The target is a DUF4180 domain-containing protein from Actinomycetes, possibly a single domain of it.

Target sequence: MTPPVRAAYGSPIFRRAWEKVLRAMPEKLVDLHGIRAVALDPYGERIRGERDAVDLVGVALGYDADMLVIPAGRFHDDFFRLSTRVAGDVVLKFQMYRIRVAVVGDISRHVARSSALRDFVAETNRGDGFWFVATEEELDARLAARTASGPATVP

Starting nanobody, numbered sequentially along the chain: QVQLVESGGGLVQAGGSLRLSCAASGRTSGIHVMGWFRQAPGKEREFVAAIIWSPGSTYYADSVKGRFTISRDNAKNTVYLQMNSLKPEDTAVYYCAAVLMLRGLSSDYRPNSYWGQGTQVTVSS

Predicted structure:
């Protein structure tokens, strides 16, 4: 289904007018099935610990957003090594401020090396607040499925 | 769903100043970026300045840097363009524009956008 096309305004001339500005932005405000979300740029500063998570909570709150979409490559490798405790600290911080997070990207190289990480990912994915998904398409489908089910009936 | 109303245009001598305003109304919670474009007779519409709704970062065309300032009223859904050291080549119709939040992640360059009707700025020698 083609999105409703502000591209009808968005002849190539109008689309080009905003294109340079939009490409320069470090964050994009997006609507994901009714959820107001901030999508982070894949090439921004690395997320190394809970201080970085607090900064990102501030970004989300500044946009009045309920969710952050974070490319997996934004995380320092220590996040994926559970012995560092970085992942737990980061996830807890977002949960404390009730900001939902979707980490988007292929993390299979990390999961292949650590059954503890695999179990952590599976556990957090069962919840509603912090998800790991491989692709944007997977995130879209997951959110669409939850919208169709209704949040009041989440088992 | 968003309406944009510009004001503040007019005639001014070279070296002078004007302040343009653009008030947004309607479903303004979805606004991501607001900005100004201009079009001189016989020329294409060109970018002038933009402000990101949060955190408030600003962007300018090279031709106006140091002379024009874009700002936002925190209490209102209004953006301003302060134009100083005006030159005859700044003469144009100035349009306010807004871009709404993007629908989904895969449609990066298909923004919902709105435009005002424009306000004339004329800079005489």
């Amino acid at each position: 289904m083609t999105p409703p096309v502000r591209a009808a305004y968005g002849s190539p001339i109008f689309r080009r007018a905003w294109e340079k500005v939009l490409r320069a932005m470090p964050e994009k405000l997006v609507d994901l099935h009714g959820i107001r979300a901030v999508a982070l740029d894949p090439y921004g500063e690395r997320i190394r610990g809970e201080r970085d998570a607090v900064d990102l909570v501030g970004v989300a709150l500044g946009y009045d957003a309920d969710m952050l979409v974070i490319p997996a490559g934004r995380f320092h490798d220590d996040f994926f090594r559970l012995s560092t405790r970085v992942a737990g600290d980061v996830v807890l911080k977002f949960q404390m401020y009730r900001i939902r997070v979707a980490v988007v990207g292929d993390i299979s190289r990390h999961v292949a090396r650590s059954s503890a990480l695999r179990d952590f990912v599976a556990e957090t994915n069962r919840g509603d607040g912090f998800w790991f998904v491989a692709t944007e398409e997977e995130l879209d489908a997951r959110l669409a499925a939850r919208t169709a089910s209704g949040p009041a009936t989440v088992p | 769903q968003v309406q944009l109303v510009e004001s503040g245009g007019g005639l001014v001598q070279a070296g002078g100043s004007l302040r343009l305003s653009c008030a947004a109304s309607g479903r303004t919670s979805g606004i991501h970026v607001m900005g100004w474009f201009r079009q001189a007779p016989g020329k294409e519409r060109e970018f002038v300045a933009a402000i990101i709704w949060s955190p408030g970062s600003t962007y300018y065309a090279d031709s106006v840097k140091g002379r024009f300032t874009i700002s936002r009223d925190n209490a209102k859904n209004t953006v301003y363009l302060q134009m100083n050291s005006l030159k005859p080549e700044d003469t144009a119709v100035y349009y306010c524009a807004a871009v709404l939040m993007l629908r989904g992640l895969s449609s990066d360059y298909r923004p919902n956008s709105y435009w005002g009707q424009g306000t004339q700025v004329t800079v005489s020698s």

All structures and changes in binding described here were predicted by computation, and none was measured.

The first design carried R110D in the nanobody's CDR3 and gave a predicted gain. Arg110 had made no steady contact, whereas Asp110 lay just within reach of target Arg15. Replacing a positive charge with a negative one near that arginine probably helped, although a few contacts elsewhere were lost. The mutation was kept.

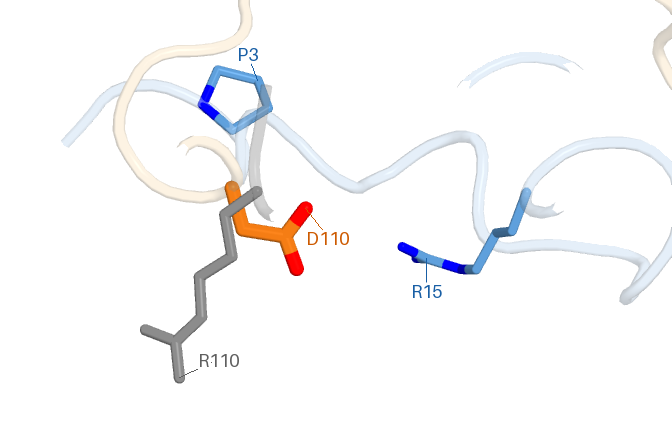
R110D beside target Pro3 and Arg15, with the old side chain in gray, the new one in orange and target residues in blue. Throughout, dashed lines are the polar contacts of just the one model drawn; a bond that most other predictions lack is treated as absent in the text.

Adding H32F in CDR1 and I52V in CDR2 was also expected to help. Phe32 retained the histidine's packing against target Met25 and Leu29 and reached Lys28 and Tyr63 as well. Val52 stayed on target Met25 and also met Tyr63. This largely hydrophobic patch plausibly suited the pair, though their contributions could not be separated. Both were carried forward.

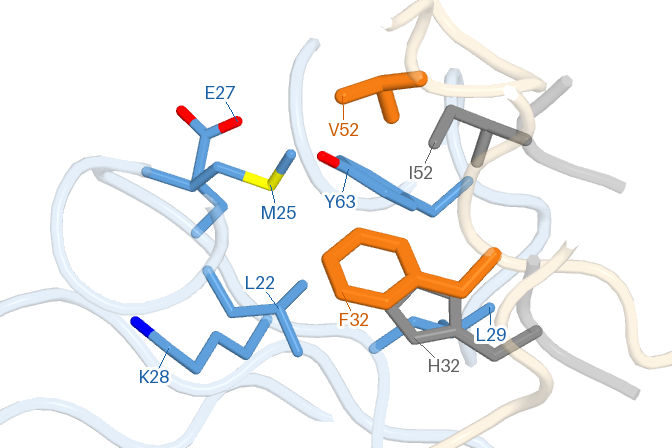
H32F and I52V near target Met25, Lys28, Leu29 and Tyr63.

S54V, in CDR2, brought a large predicted loss and was dropped. Ser54 had hydrogen-bonded to the backbone of target Gly62, while valine only packed against Gly62 and Tyr63. A branched, nonpolar side chain may have fitted poorly beside this exposed backbone.

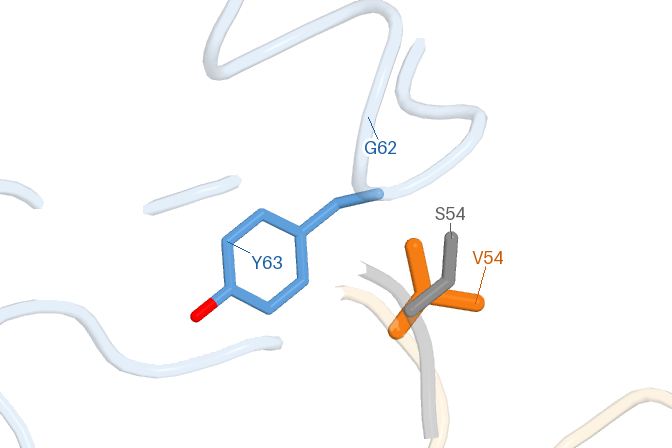
S54V beside target Gly62 and Tyr63.

The pairing of F32H with M101E in CDR3 was expected to hurt. Histidine gave up the phenylalanine's contacts with target Met25 and Lys28. Glu101 formed a salt bridge with target Arg36, but lost the methionine's contact with Val30 and sat close to the like-charged Asp31. Reduced packing and repulsion could each have outweighed the new bridge, and neither mutation was kept.

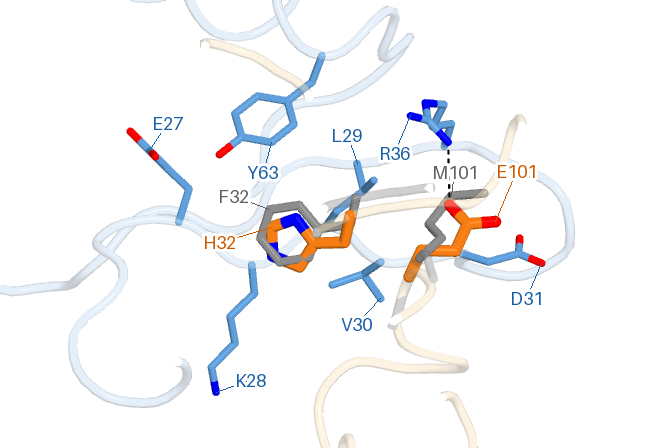
F32H and M101E near target Lys28, Leu29, Val30, Asp31, Arg36 and Tyr63.

Combining S29R in CDR1 with A98S, L105W and S113Y in CDR3 left predicted binding about the same. Arg29 paired with target Asp64 but approached the positive Arg36. Trp105 traded target Val30 and Val69 for Leu139 and Asp140, Tyr113 packed on target Arg15 and Trp18, and Ser98 still only grazed Trp18. A backbone hydrogen bond from nanobody Gly104 to target Asp31 disappeared. Gains and losses may have cancelled, and the set was not adopted.

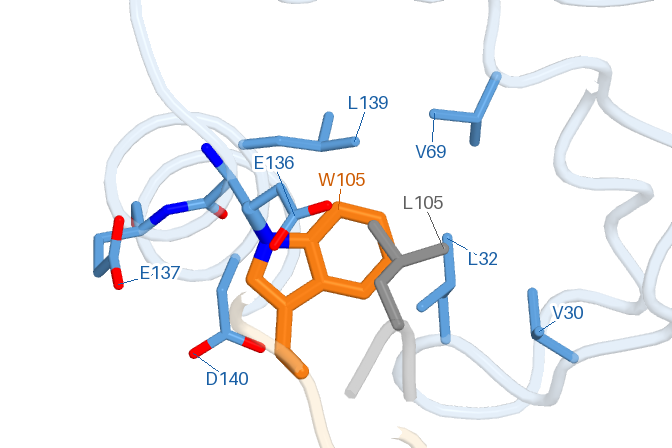
L105W among target Val30, Leu32, Val69, Glu136, Leu139 and Asp140.

V52F together with the reversion D110R produced a large predicted loss. The complex could not be modelled reliably, so the new contacts were unknown. Phenylalanine may have crowded the space Val52 filled against target Met25 and Tyr63, and arginine could not replace the salt bridge that Asp110 by then made with target Arg15. Both mutations were discarded.

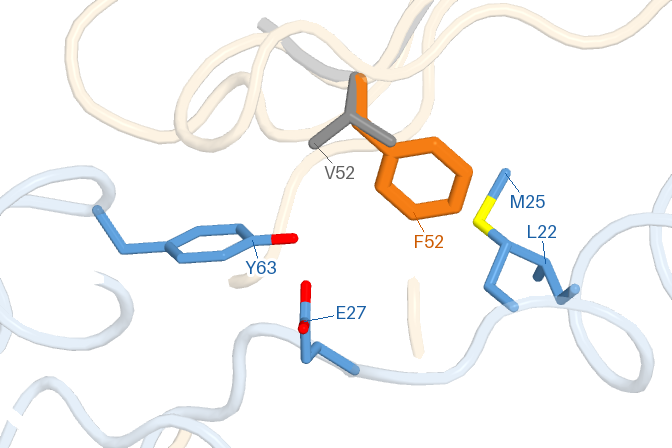
V52F, laid onto the earlier design's pose, near target Met25 and Tyr63.

The CDR3 mutation R103K made no appreciable predicted difference. Lysine formed a salt bridge with target Asp31, which arginine had only brushed, but the charge was unchanged and the closer contact brought no evident benefit. The best design so far stayed as it was.

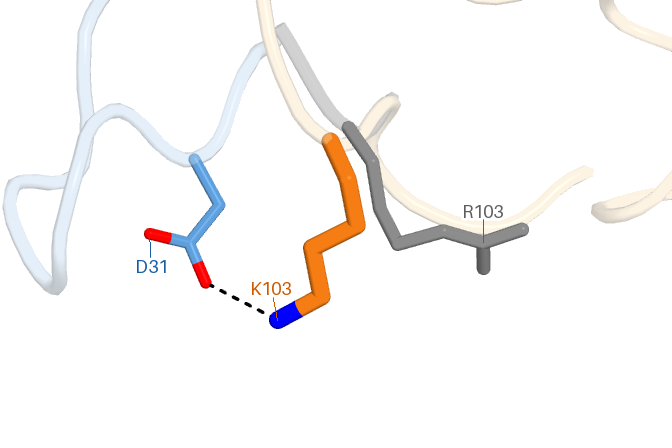
R103K beside target Asp31.

A predicted loss followed from V33I in CDR1, S57T in CDR2, and L105Y and D110E in CDR3. Ile33 still packed on target Trp18 and Met25, Thr57 made no steady contact, and Glu110 preserved the bridge to target Arg15. Tyr105 exchanged target Val30 for Ala39. Such similar contacts did not explain the loss, and all four mutations were set aside.

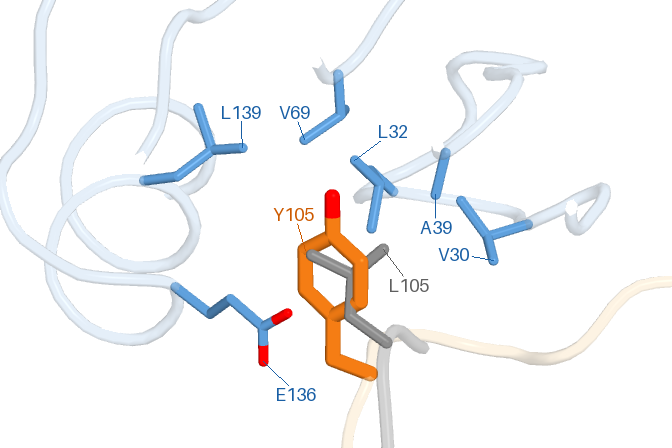
L105Y among target Val30, Leu32, Ala39, Val69 and Glu136.

G30R in CDR1, combined with R103K, was expected to help. Gly30 had made no steady contact, but Arg30 formed a salt bridge with target Asp31, which Lys103 now only skimmed. Nanobody Ser106 also gained a hydrogen bond to target Glu136. Since R103K alone had been neutral, the arginine was the likelier source of the gain. Both mutations entered the best design so far.

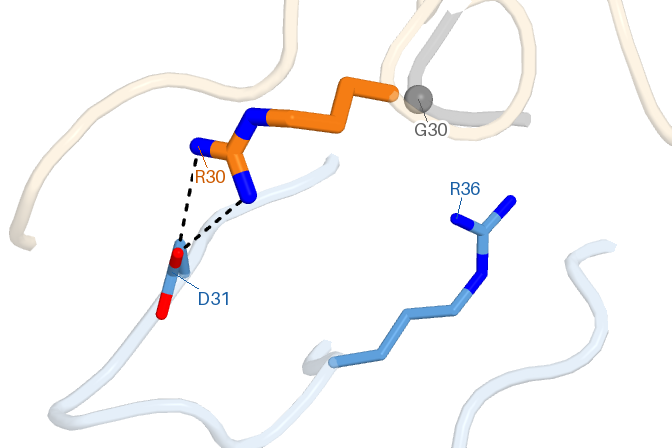
G30R near target Asp31 and Arg36.

With M101Y and S106K, both in CDR3, the predicted loss was large. Tyr101 hydrogen-bonded to target Arg36 and the backbone of Tyr63, while Lys106 formed salt bridges with target Glu136 and Glu137. However, the nanobody shifted, Tyr101 lacked the methionine's packing on target Asp31, and nanobody Phe32 and Val33 lost hydrophobic contacts. The added polar bonds apparently could not offset poorer seating, and the pair was rejected.

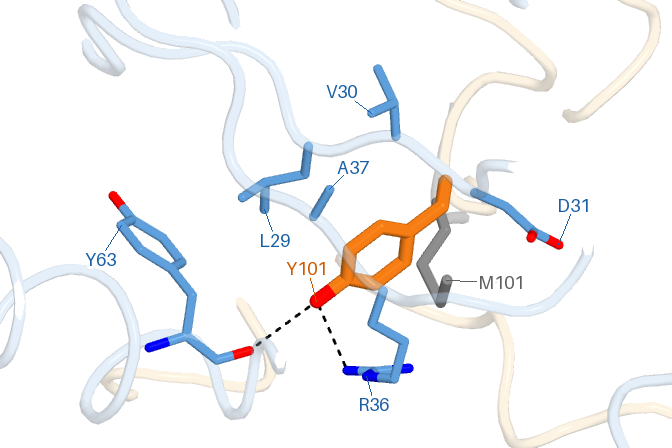
M101Y among target Leu29, Val30, Asp31, Arg36 and Tyr63.

S54E with D110Q had little predicted effect and was not retained. Glu54 gave up the hydrogen bond to target Gly62, and Gln110 lost the one Asp110 had been making to the backbone of target Arg16. Both new side chains made only glancing contact. Neither bond therefore seemed essential, and the absence of the Gly62 bond was unlikely to be the whole explanation for valine's earlier effect.

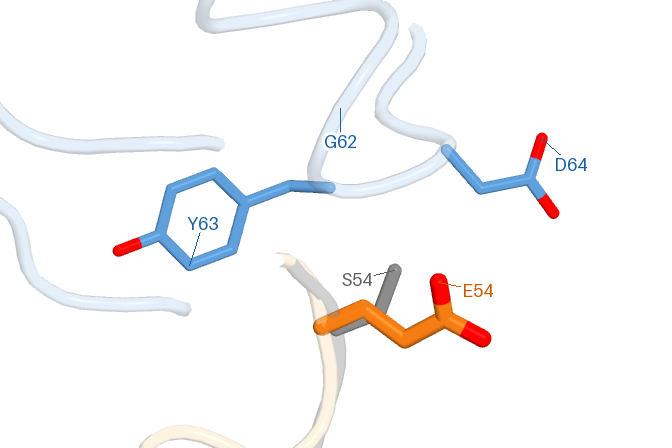
S54E near target Gly62, Tyr63 and Asp64.

F32L, joined by L102T in CDR3, was expected to hurt badly. Leu32 no longer reached target Lys28 or Tyr63. Thr102 lost the leucine's packing on Lys28 and its backbone hydrogen bond to target Leu29, keeping the one to Asp31, and the nanobody moved. The larger residues had probably helped hold the CDR3 backbone against this target strand, and both were left in place.

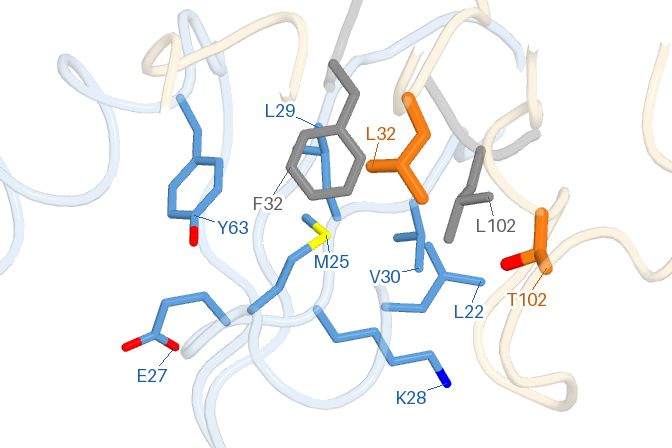
F32L and L102T near target Met25, Lys28, Leu29 and Tyr63.

S54V, this time with A97Q in CDR3, again gave a large predicted loss. Val54 packed on target Tyr63 without bonding to Gly62. Gln97 added a hydrogen bond to target Trp18, against which alanine had simply packed, but the binding position shifted. Because S54V had been so costly alone, the glutamine's effect could not be judged. Neither was carried forward.

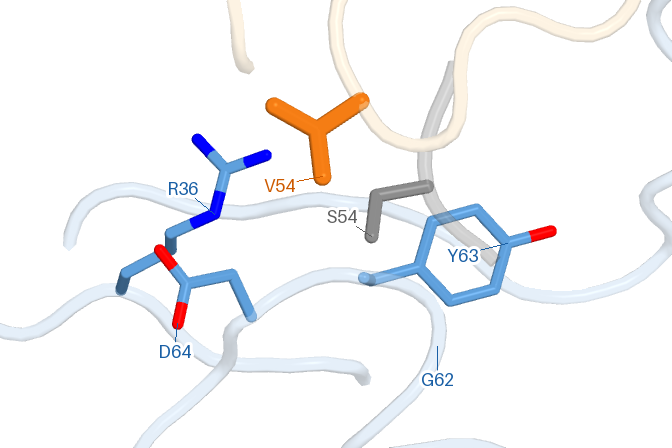
S54V near target Arg36, Gly62, Tyr63 and Asp64.

M101L on its own was expected to hurt severely and was discarded. Methionine had contacted target Leu29, Val30, Asp31 and Arg36, while leucine reached only Leu29 and Asp31. The backbone hydrogen bond between nanobody Ser29 and target Arg36 also vanished. A long, flexible, unbranched side chain seemed to fit here best, consistent with the losses in the designs containing glutamate or tyrosine.

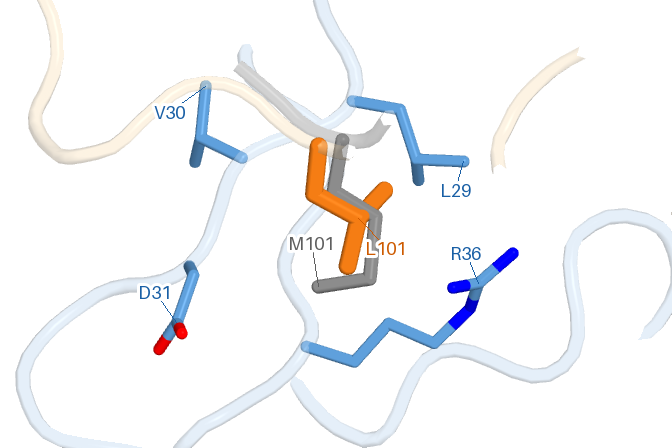
M101L beside target Leu29, Val30, Asp31 and Arg36.

The CDR2 mutation P55V yielded a predicted gain and was kept. Valine packed on target Gly62 and Tyr63, just as proline had, while nanobody Ser54 exchanged its hydrogen bond to Gly62 for packing on Tyr63. Removing proline's constraint may have let the loop settle better, though the contacts alone did not establish this.

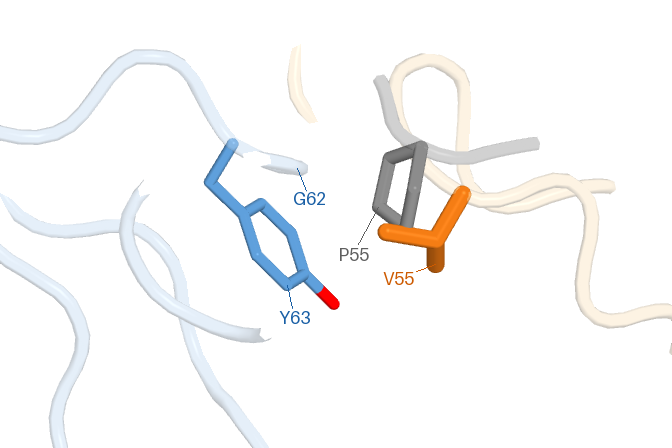
P55V against target Gly62 and Tyr63.

The next design combined S29D, S57T and the CDR3 mutations V99L and Y109P, and was expected to help. Leu99 extended the valine's packing on target Trp18 to include Leu22. Pro109 also met Leu22, whereas tyrosine had only grazed target Arg15. Asp29 kept the backbone hydrogen bond to target Arg36, and Thr57 still made no steady contact. In the framework, Arg45 gained contacts with target Arg15 and Ala17, and Tyr95 with target Pro12. Fuller coverage of the target's helix was a plausible cause, but no single mutation could be credited. All four were kept.

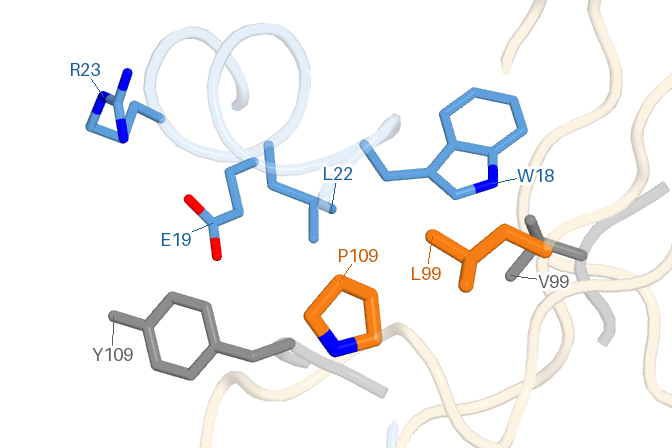
Y109P and V99L near target Trp18, Glu19, Leu22 and Arg23.

V33Y led to a large predicted loss and was rejected. Tyrosine touched target Val21 and Leu22 in addition to the valine's partners, Trp18 and Met25, yet nanobody Leu102 lost its packing on target Lys28. The ring was probably too bulky for this site, despite its extra contacts.

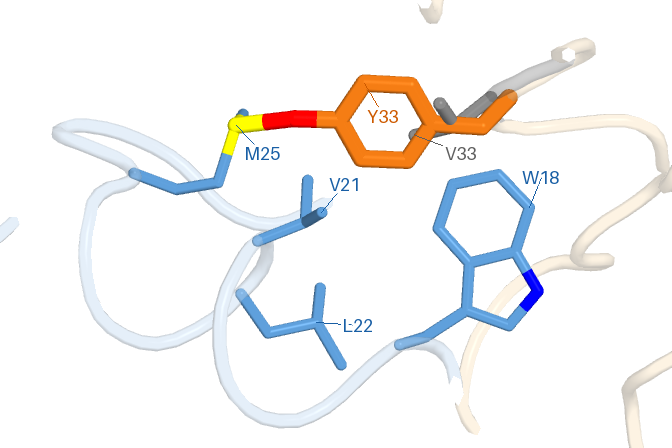
V33Y against target Trp18, Val21, Leu22 and Met25.

S54N left predicted binding essentially unchanged and was not adopted. Asparagine kept the serine's packing on target Tyr63 and added a hydrogen bond to target Arg36. Like glutamate, it suggested that this position tolerated polar side chains without gaining much from them.

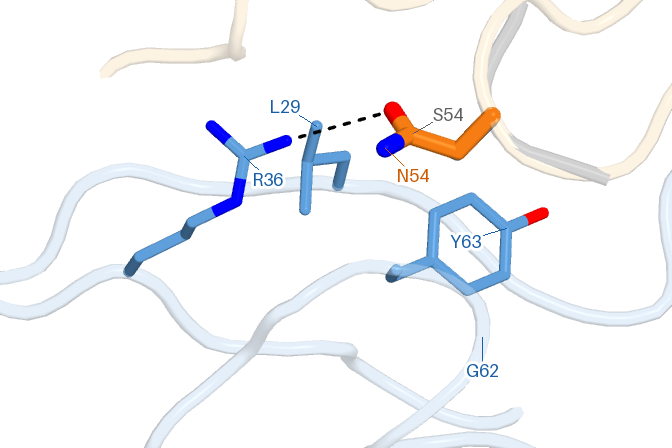
S54N near target Arg36, Gly62 and Tyr63.

The best design overall carried S29D, G30R, H32F, I52V, P55V, S57T, V99L, R103K, Y109P and R110D. Its interface was modelled with confidence, and its predicted binding was far better than that of the starting nanobody.

Final sequence: QVQLVESGGGLVQAGGSLRLSCAASGRTDRIFVMGWFRQAPGKEREFVAAIVWSVGTTYYADSVKGRFTISRDNAKNTVYLQMNSLKPEDTAVYYCAALLMLKGLSSDPDPNSYWGQGTQVTVSS

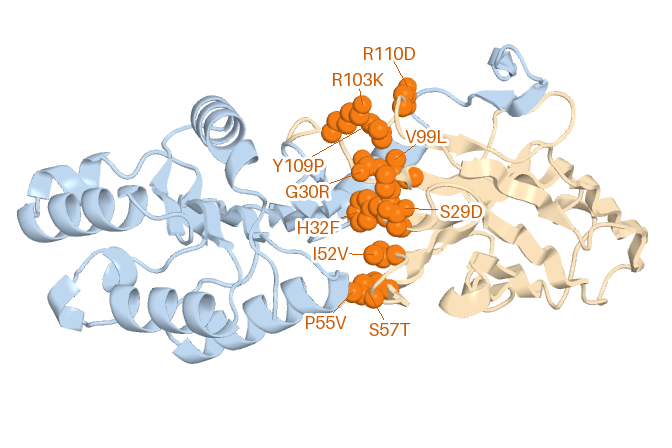
The final complex, with the target in pale blue, the nanobody in pale orange and side chains that differ from the start as orange spheres.

The predictions favored close hydrophobic packing over the target's Trp18, Val21, Leu22 and Met25. The nanobody supplied it with a small Val33, Leu99, Pro109 and framework Phe37 and Phe47, while Arg45, Tyr95 and Trp115 covered the neighboring target Phe14. Toward target Tyr63, the preferred arrangement was an aromatic Phe32, compact valines at 52 and 55, and a polar residue at 54. Along the target strand containing Leu29 and Asp31, it was a flexible Met101, with Leu102 and Gly104 providing backbone hydrogen bonds and Leu105 packing beyond them. A positive residue at 30 suited target Asp31, and aspartate was preferred to arginine at 110, near target Arg15.

The clearest mutations to avoid were tyrosine at 33, valine at 54 and leucine at 101. Combinations that replaced Phe32, shortened Leu102, enlarged Val52 or put glutamate or tyrosine at 101 also fared poorly. Added hydrogen bonds and salt bridges brought no predicted gain in designs that disturbed the central packing.